# Designing a nanobody against a DUF1156 protein

The target is a bacterial DUF1156 domain-containing protein, possibly a single domain of it. The starting nanobody sits on a helix that mixes acidic and hydrophobic side chains, and reaches the neighboring loops.

Target: MSKKTFIETQFPIARLSAESYRERKAVSGQTLTGIGKWWGRKPLVLVRASILGMLIPASHDPKRDAEIFLKLMTMDDGGLWLRRKATLPDRELLAAAPAYRQEWKDTDDRESLRDLIWESLPPEERERLNEKRRFSLSRDSFEALSYSDKLKVCLRPEHIRGPDLEAWSEINAHLGTSAGSLEELVAELGRKRFGRLPQVGDSFCGGGVFLSKLQGSAARPTRAI

Starting nanobody: QVQLQESGGGLVQPGGSLRLSCAASGSISGFNSMGWYRQTPGNQRELVATISSRGVTLYADSLKGRFTISRENAENTVYLQMNSLKPEDTAIYYCKYIVYYGGGYFPEYWGQGTQVTVSS

Modelled complex:
Amino acid sequence: MSKKTFIETQFPIARLSAESYRERKAVSGQTLTGIGKWWGRKPLVLVRASILGMLIPASHDPKRDAEIFLKLMTMDDGGLWLRRKATLPDRELLAAAPAYRQEWKDTDDRESLRDLIWESLPPEERERLNEKRRFSLSRDSFEALSYSDKLKVCLRPEHIRGPDLEAWSEINAHLGTSAGSLEELVAELGRKRFGRLPQVGDSFCGGGVFLSKLQGSAARPTRAI
Amino acid sequence: QVQLQESGGGLVQPGGSLRLSCAASGSISGFNSMGWYRQTPGNQRELVATISSRGVTLYADSLKGRFTISRENAENTVYLQMNSLKPEDTAIYYCKYIVYYGGGYFPEYWGQGTQVTVSS
Repeated sequence: MSKKTFIETQFPIARLSAESYRERKAVSGQTLTGIGKWWGRKPLVLVRASILGMLIPASHDPKRDAEIFLKLMTMDDGGLWLRRKATLPDRELLAAAPAYRQEWKDTDDRESLRDLIWESLPPEERERLNEKRRFSLSRDSFEALSYSDKLKVCLRPEHIRGPDLEAWSEINAHLGTSAGSLEELVAELGRKRFGRLPQVGDSFCGGGVFLSKLQGSAARPTRAI
Repeated sequence: QVQLQESGGGLVQPGGSLRLSCAASGSISGFNSMGWYRQTPGNQRELVATISSRGVTLYADSLKGRFTISRENAENTVYLQMNSLKPEDTAIYYCKYIVYYGGGYFPEYWGQGTQVTVSS
């Protein structure tokens, strides 16, 4: 087994730069305080990528390594499709929650109120309404877009829960793991490599300038391409 | 992996007031709501009030005017001020924390509950 890591051999700079630019515009000044805590915060795309890149071993199949890394980041075709901005028409939501029509008329923040009304629905109603969500493009038209143009109609990675079950099956088969979430994968790989949960700085001993720029008050987003 | 710590329940006389609080810790998201539900034996949990991270509120119709929800975002803490309490308000009050993911996926986290008892 190679002792090199994915980040030492490959790093998908173009996609990471595009995602990091969007994150920087939306969330500035966020800090990272530890691996166990950053999964519950809006971590920087580059910090997430660096941690995963340091924990994933480089295999004898570097093409598959890169494909698996992109799946983990939801930056492959399937991941971008999961991230598409599919919306429920307001008419459908309000038809399911007529008691809140007056609040809907009166609010100055329909985005927040939409989420609260959705939360109030029984799970069965939410599942039924999910089938009524619409996206502006067919899958073929979406997949034909450039990466940059796809991002215009996609959610940021932190706005979805992560790879779907099919992606996890492929990830686990390649890595020899049994994770169902990024947190579980990081813990499993960290234990295999360090005998404990990974800590910020573990893989950057003697050279981790990038990660140190993301910690504390000195953290900075990567410049856009 | 959100943990919720409720406090402020107890025994109070009719017409009295209580203030519930609930602090969230662990994997906190910026896209969330917090709120209160209540449950009596043999019944489903029912909405009392919810509040988004931007301060938008939603109340059960029957409770408007008596109950006020508020939150402190720096501490991820939600409060429920309950005034003019009635015996019918006797229930276990549960704190709820929700993360808003896209596509309508809203994972829910619940506290252990705090008992509110309104009796003379």

All structures and outcomes here come from computational prediction, not from measurement. Numbering is sequential along each chain, with no antibody scheme. Swaps are always in the binder, and each variant is compared with the parent sequence, the best design so far.

## S27W and I98K

Ser27 in CDR1 grazes the target's Gly40, while Ile98 in CDR3 packs on its Glu119. As a result of S27W and I98K, predicted affinity holds, and the parent sequence stays.

Trp27 finds no steady partner, and Lys98 packs on Glu119 without forming a salt bridge. The pose shifts, trading some CDR3 contacts for hydrogen bonds that may compensate.

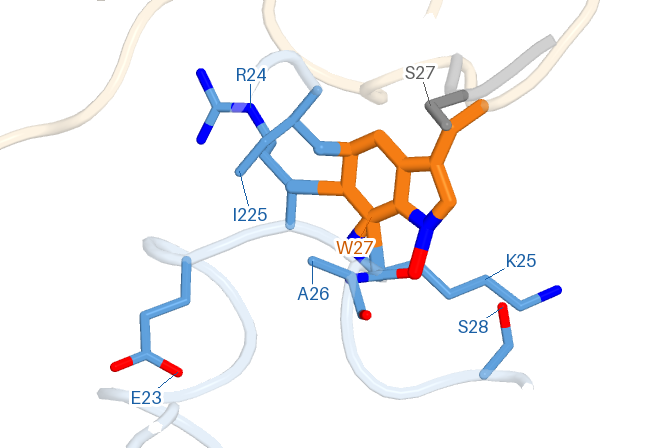
S27W near target Glu23 to Ala26, with the old binder laid onto the new pose, the old side chain gray, the new orange and the target blue. Throughout, dashed lines are the polar contacts of just the one model drawn; the text counts only contacts that most of the models share.

## I98T

Ile98 offers the target's Glu119 only a nonpolar surface. For the I98T variant, predicted binding improves, and it becomes the parent sequence.

In a shifted pose, Thr98 keeps the packing and adds a hydrogen bond to Glu119. Threonine is branched like isoleucine, but its hydroxyl likely suits a carboxylate better.

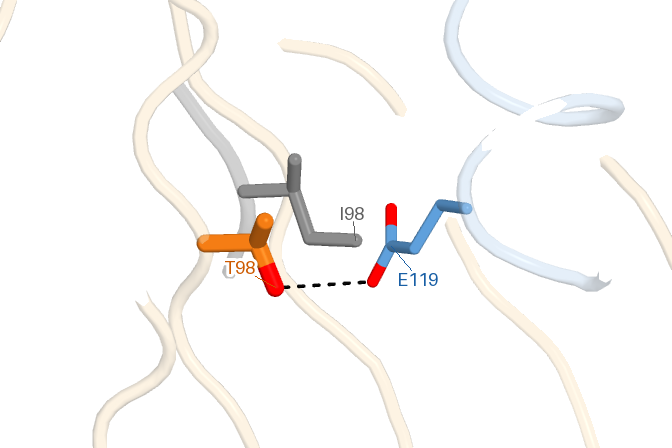
I98T beside target Glu119.

## Y100Q and G103A

In CDR3, Tyr100 packs on target Asp115 and hydrogen-bonds to Glu119, while Gly103 brushes target Asn130 and Arg133. Grafting Y100Q and G103A onto the parent sequence leaves its modelled grip about the same, so neither is kept.

Both new residues make only glancing contact. The pose moves and binder Asn32 and Tyr37 gain hydrogen bonds to Glu119, perhaps replacing what the tyrosine supplied.

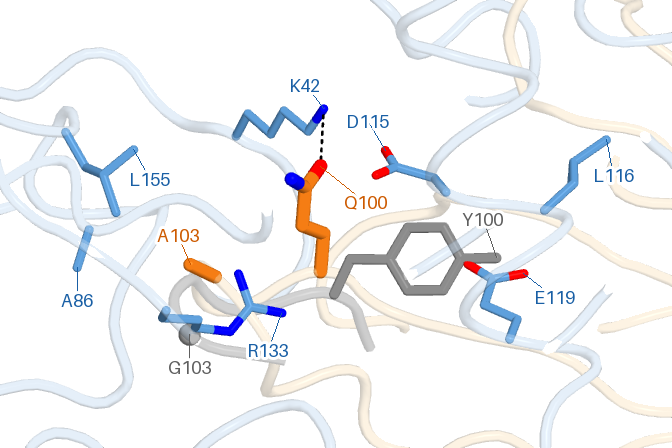
Y100Q and G103A with target Asp115, Glu119, Ala86 and Arg133.

## P107D and E108S

Further along CDR3, Pro107 has no steady partner and Glu108 just reaches target Arg126. With P107D and E108S, predicted affinity increases, and both enter the parent sequence.

The binder repositions. Asp107 forms salt bridges with target Lys42 and Arg223, and Ser108 makes a backbone hydrogen bond with target Thr222. An acid between two basic groups is a plausible gain, though the swaps cannot be credited separately.

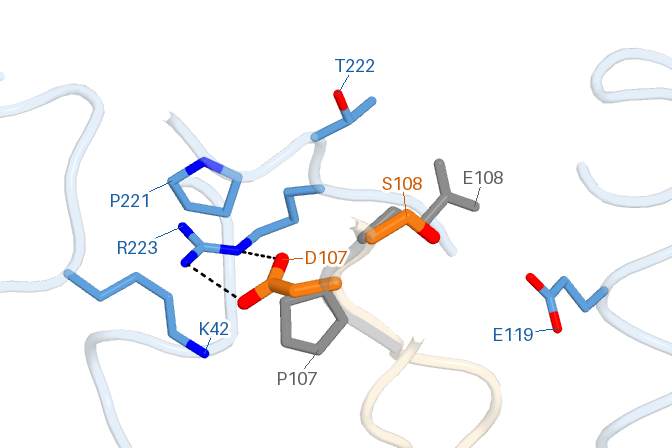
P107D and E108S with target Lys42, Thr222 and Arg223, the old binder laid onto the new pose.

## R54D and Y105V

Arg54 in CDR2 forms salt bridges with target Asp109 and Glu111. Tyr105 in CDR3 lies against target Leu155, Ile160 and Ile225. For this variant, predicted binding deteriorates sharply, and both swaps are dropped.

No reliable pose emerges, so there are no new contacts to read. An aspartate facing two acids should be repelled, and valine may be too short for the hydrophobic patch. Either could contribute.

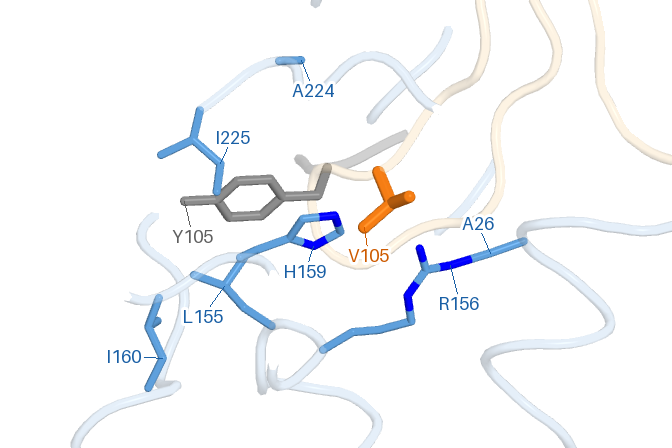
Y105V with target Leu155, Ile160 and Ile225.

## G103A and Y105R

The backbone of Gly103 now hydrogen-bonds to target Arg133, and Tyr105 covers the hydrophobic patch. Grafting on G103A and Y105R leaves the computed grip essentially unchanged, and the parent sequence stands.

Ala103 keeps the backbone bond and touches target Lys85. Arg105 packs on the same patch and bonds to the backbone of target His159. Its long aliphatic stem apparently substitutes for a ring.

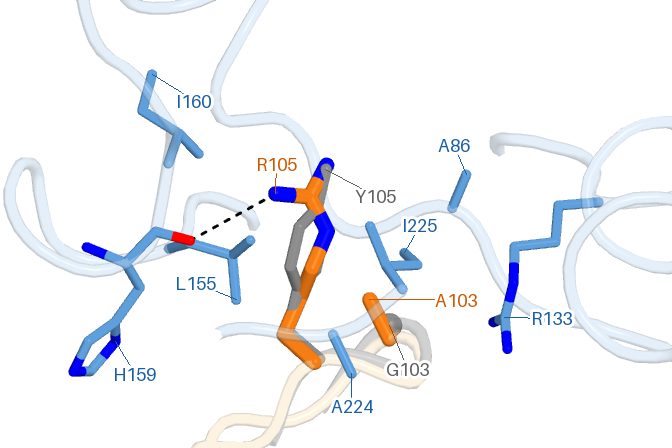
Y105R and G103A with target Leu155, His159, Ile160 and Arg133.

## Y109D

Tyr109, at the end of CDR3, rests on target Pro221. After Y109D, predicted affinity holds, and the swap is not kept.

Asp109 gains a salt bridge with target Arg41, but binder residues 107 and 108 lose contacts with Pro221 and Thr222. The changes seem to cancel.

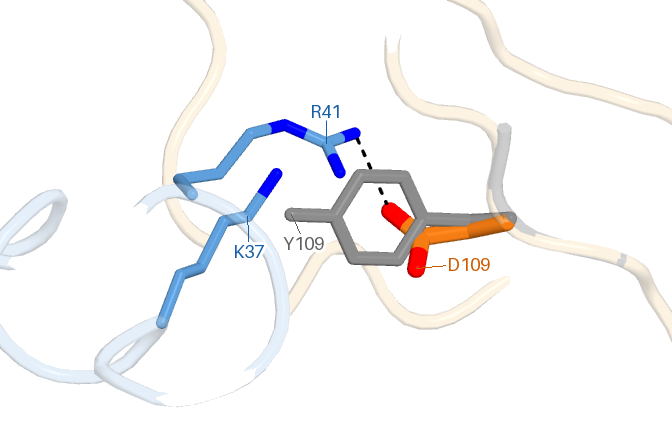
Y109D with target Lys37 and Arg41, the old binder laid onto the new pose.

## G104A and Y109N

Gly104 in CDR3 makes a backbone hydrogen bond to target Trp118, and Tyr109 contacts target Pro221. For this variant, predicted binding weakens, so the parent sequence remains.

Ala104 keeps the bond and adds packing on Trp118, but Asn109 has no steady partner. Binder Asp107 loses its bridge to target Arg223, and Ser108 its backbone bond. The loop's end may be loosening, though which swap is responsible is unclear.

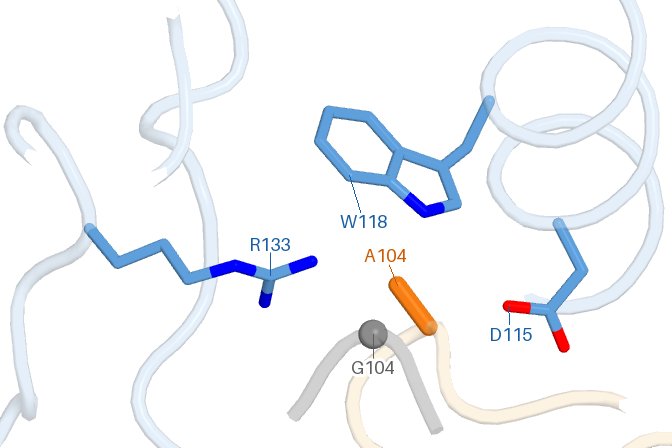
G104A with target Asp115, Trp118 and Arg133.

## L58M and T98S

Leu58 in CDR2 packs on the target's Tyr100, Leu116 and Ile117, while Thr98 packs on and bonds to its Glu119. Grafting on L58M and T98S leaves the modelled grip much as it was, and neither is retained.

Met58 covers the same surface plus target Leu113. Ser98 loses the packing but keeps the hydrogen bond, suggesting that the hydroxyl is the useful feature.

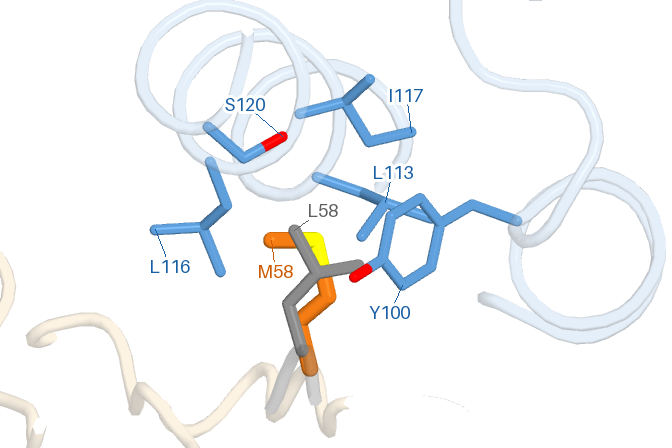
L58M with target Tyr100, Leu113, Leu116 and Ile117.

## S33W and V56T

Ser33 in CDR1 skims target Leu116 and Glu119. Val56 in CDR2 nestles against target Asp109, Ser112, Leu113 and Leu116. As a result of S33W and V56T, predicted affinity falls steeply, and the pair is discarded.

Trp33 packs on Ser112 and Leu116, while Thr56 bonds to Asp109 and leaves both leucines. The pose shifts, and binder Ser52 loses its hold on the helix. The bulky indole may displace CDR2, or the hydroxyl may suit the leucines poorly.

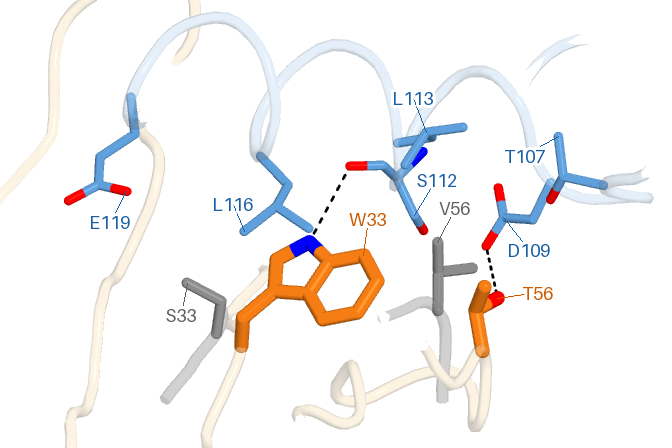
V56T and S33W with target Asp109, Ser112, Leu113 and Leu116.

## V56F and Y100F

Val56 fits closely against the target helix, and binder Tyr100 donates a hydrogen bond to target Glu119. For the V56F and Y100F variant, predicted binding deteriorates, and the parent sequence is retained.

Phe56 still reaches the leucines, but the pose moves and binder Arg54 loses its bridge to target Glu111. Phe100 packs but has no hydroxyl to donate. Since the Y100Q variant tolerated losing that bond, crowding at 56 is a reasonable but unproven explanation.

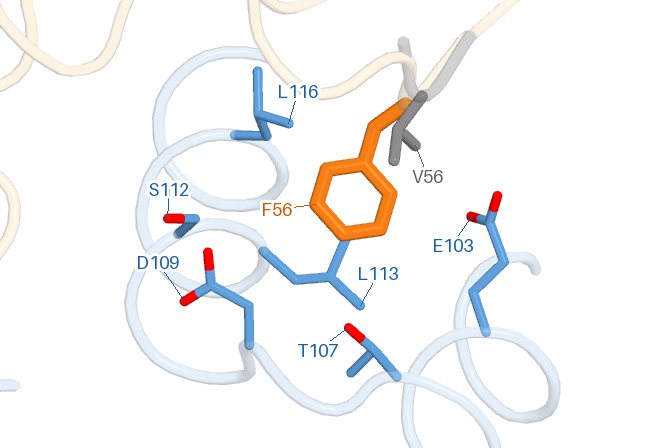
V56F with target Thr107, Leu113 and Leu116, the old binder laid onto the new pose.

## Y59G and Y109Q

Tyr59 in CDR2 hydrogen-bonds through its backbone to the target's Tyr100, and Tyr109 lies on target Pro221. Grafting on Y59G and Y109Q makes little difference to the predicted grip, and neither is carried forward.

Gly59 makes only faint contact, Gln109 has no steady partner, and CDR3 loses contacts with target Ala224 and Ile225. The contacts do not explain why this costs so little.

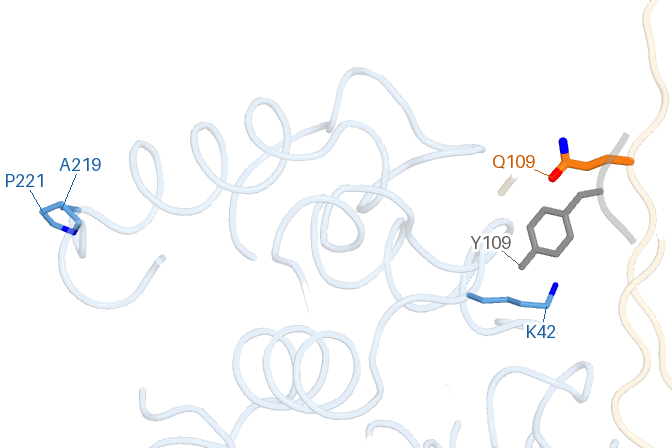
Y109Q with target Lys42, Ala219 and Pro221.

## Y59F

Tyr59 meets the target's Tyr100 through its main chain. With Y59F, predicted affinity holds, and the parent sequence stays.

Phe59 keeps that backbone bond, so the side-chain hydroxyl appears dispensable.

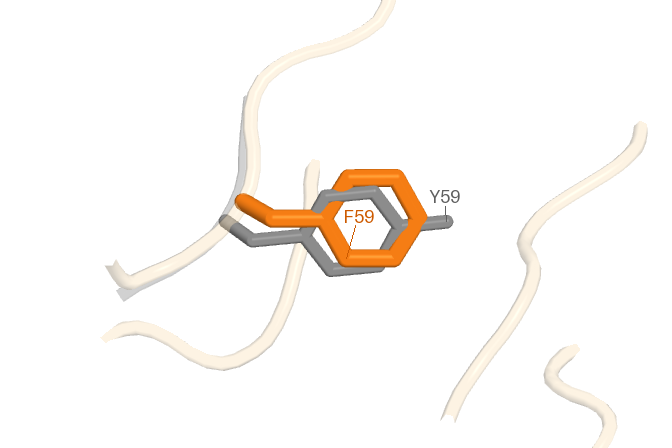
Y59F, with no target residue close enough to be drawn.

## G103Y and Y105F

Gly103 offers target Arg133 only its backbone, while Tyr105 covers target Leu155, Ile160 and Ile225. For the G103Y and Y105F variant, predicted binding improves, and both swaps are kept.

Tyr103 preserves the backbone bond and lays its ring on target Lys85, Ala86 and Thr87. Phe105 stays on Leu155 and Ile160, although CDR3 gives up contacts with target Pro221, Ala224 and Ile225. The ring at 103 reaches more of the loop than alanine does, which may explain the gain, but neither swap is tested alone.

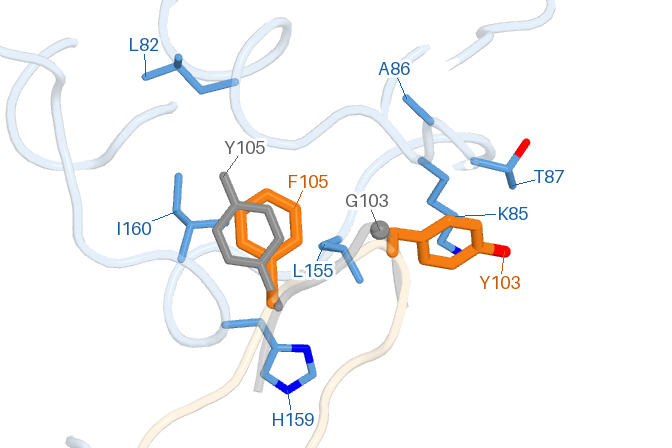
Y105F and G103Y with target Leu155, Ile160, Lys85, Ala86 and Thr87.

## The resulting design

The best design carries I98T, G103Y, Y105F, P107D and E108S. It is predicted to bind far better than the starting nanobody, with a confidently modelled interface.

Final nanobody: QVQLQESGGGLVQPGGSLRLSCAASGSISGFNSMGWYRQTPGNQRELVATISSRGVTLYADSLKGRFTISRENAENTVYLQMNSLKPEDTAIYYCKYTVYYGYGFFDSYWGQGTQVTVSS

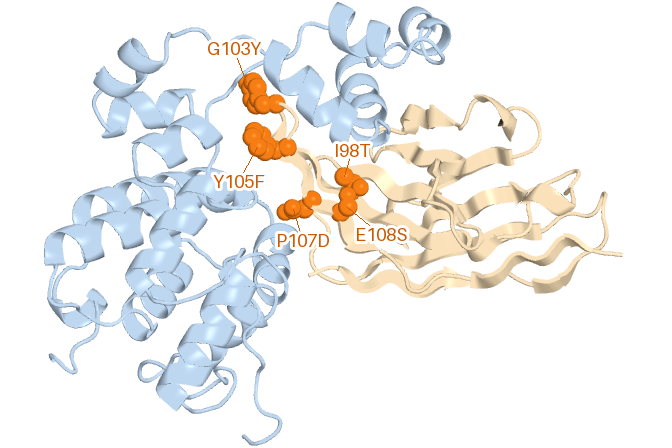
The whole final complex, with the target pale blue, the binder pale orange and the changed side chains as orange spheres.

## What this target wants

Along the target helix, the predictions favor a positive binder residue at 54 facing Asp109 and Glu111, a compact hydrophobe at 56 on Leu113 and Leu116, and leucine or methionine at 58. Target Glu119 is best served by a small hydroxyl side chain at binder position 98, supported by the binder's Lys96 and Tyr100.

In CDR3, they favor a tyrosine at 103 against the target's Lys85 to Thr87 loop, together with a ring at 105 on its Leu155 and Ile160. Backbone bonds from 103 and 104 reach target Arg133 and Trp118. Asp107 and Ser108 help as a pair, although neither is among the final design's main contacts. Positions 59 and 109 are fairly tolerant.

The combinations to avoid are an acid at 54 with a short side chain at 105, bulk at 33 with a polar residue at 56, phenylalanines at both 56 and 100, and alanine at 104 with asparagine at 109. Each is predicted to weaken binding as a pair, so the blame on any single swap remains an inference.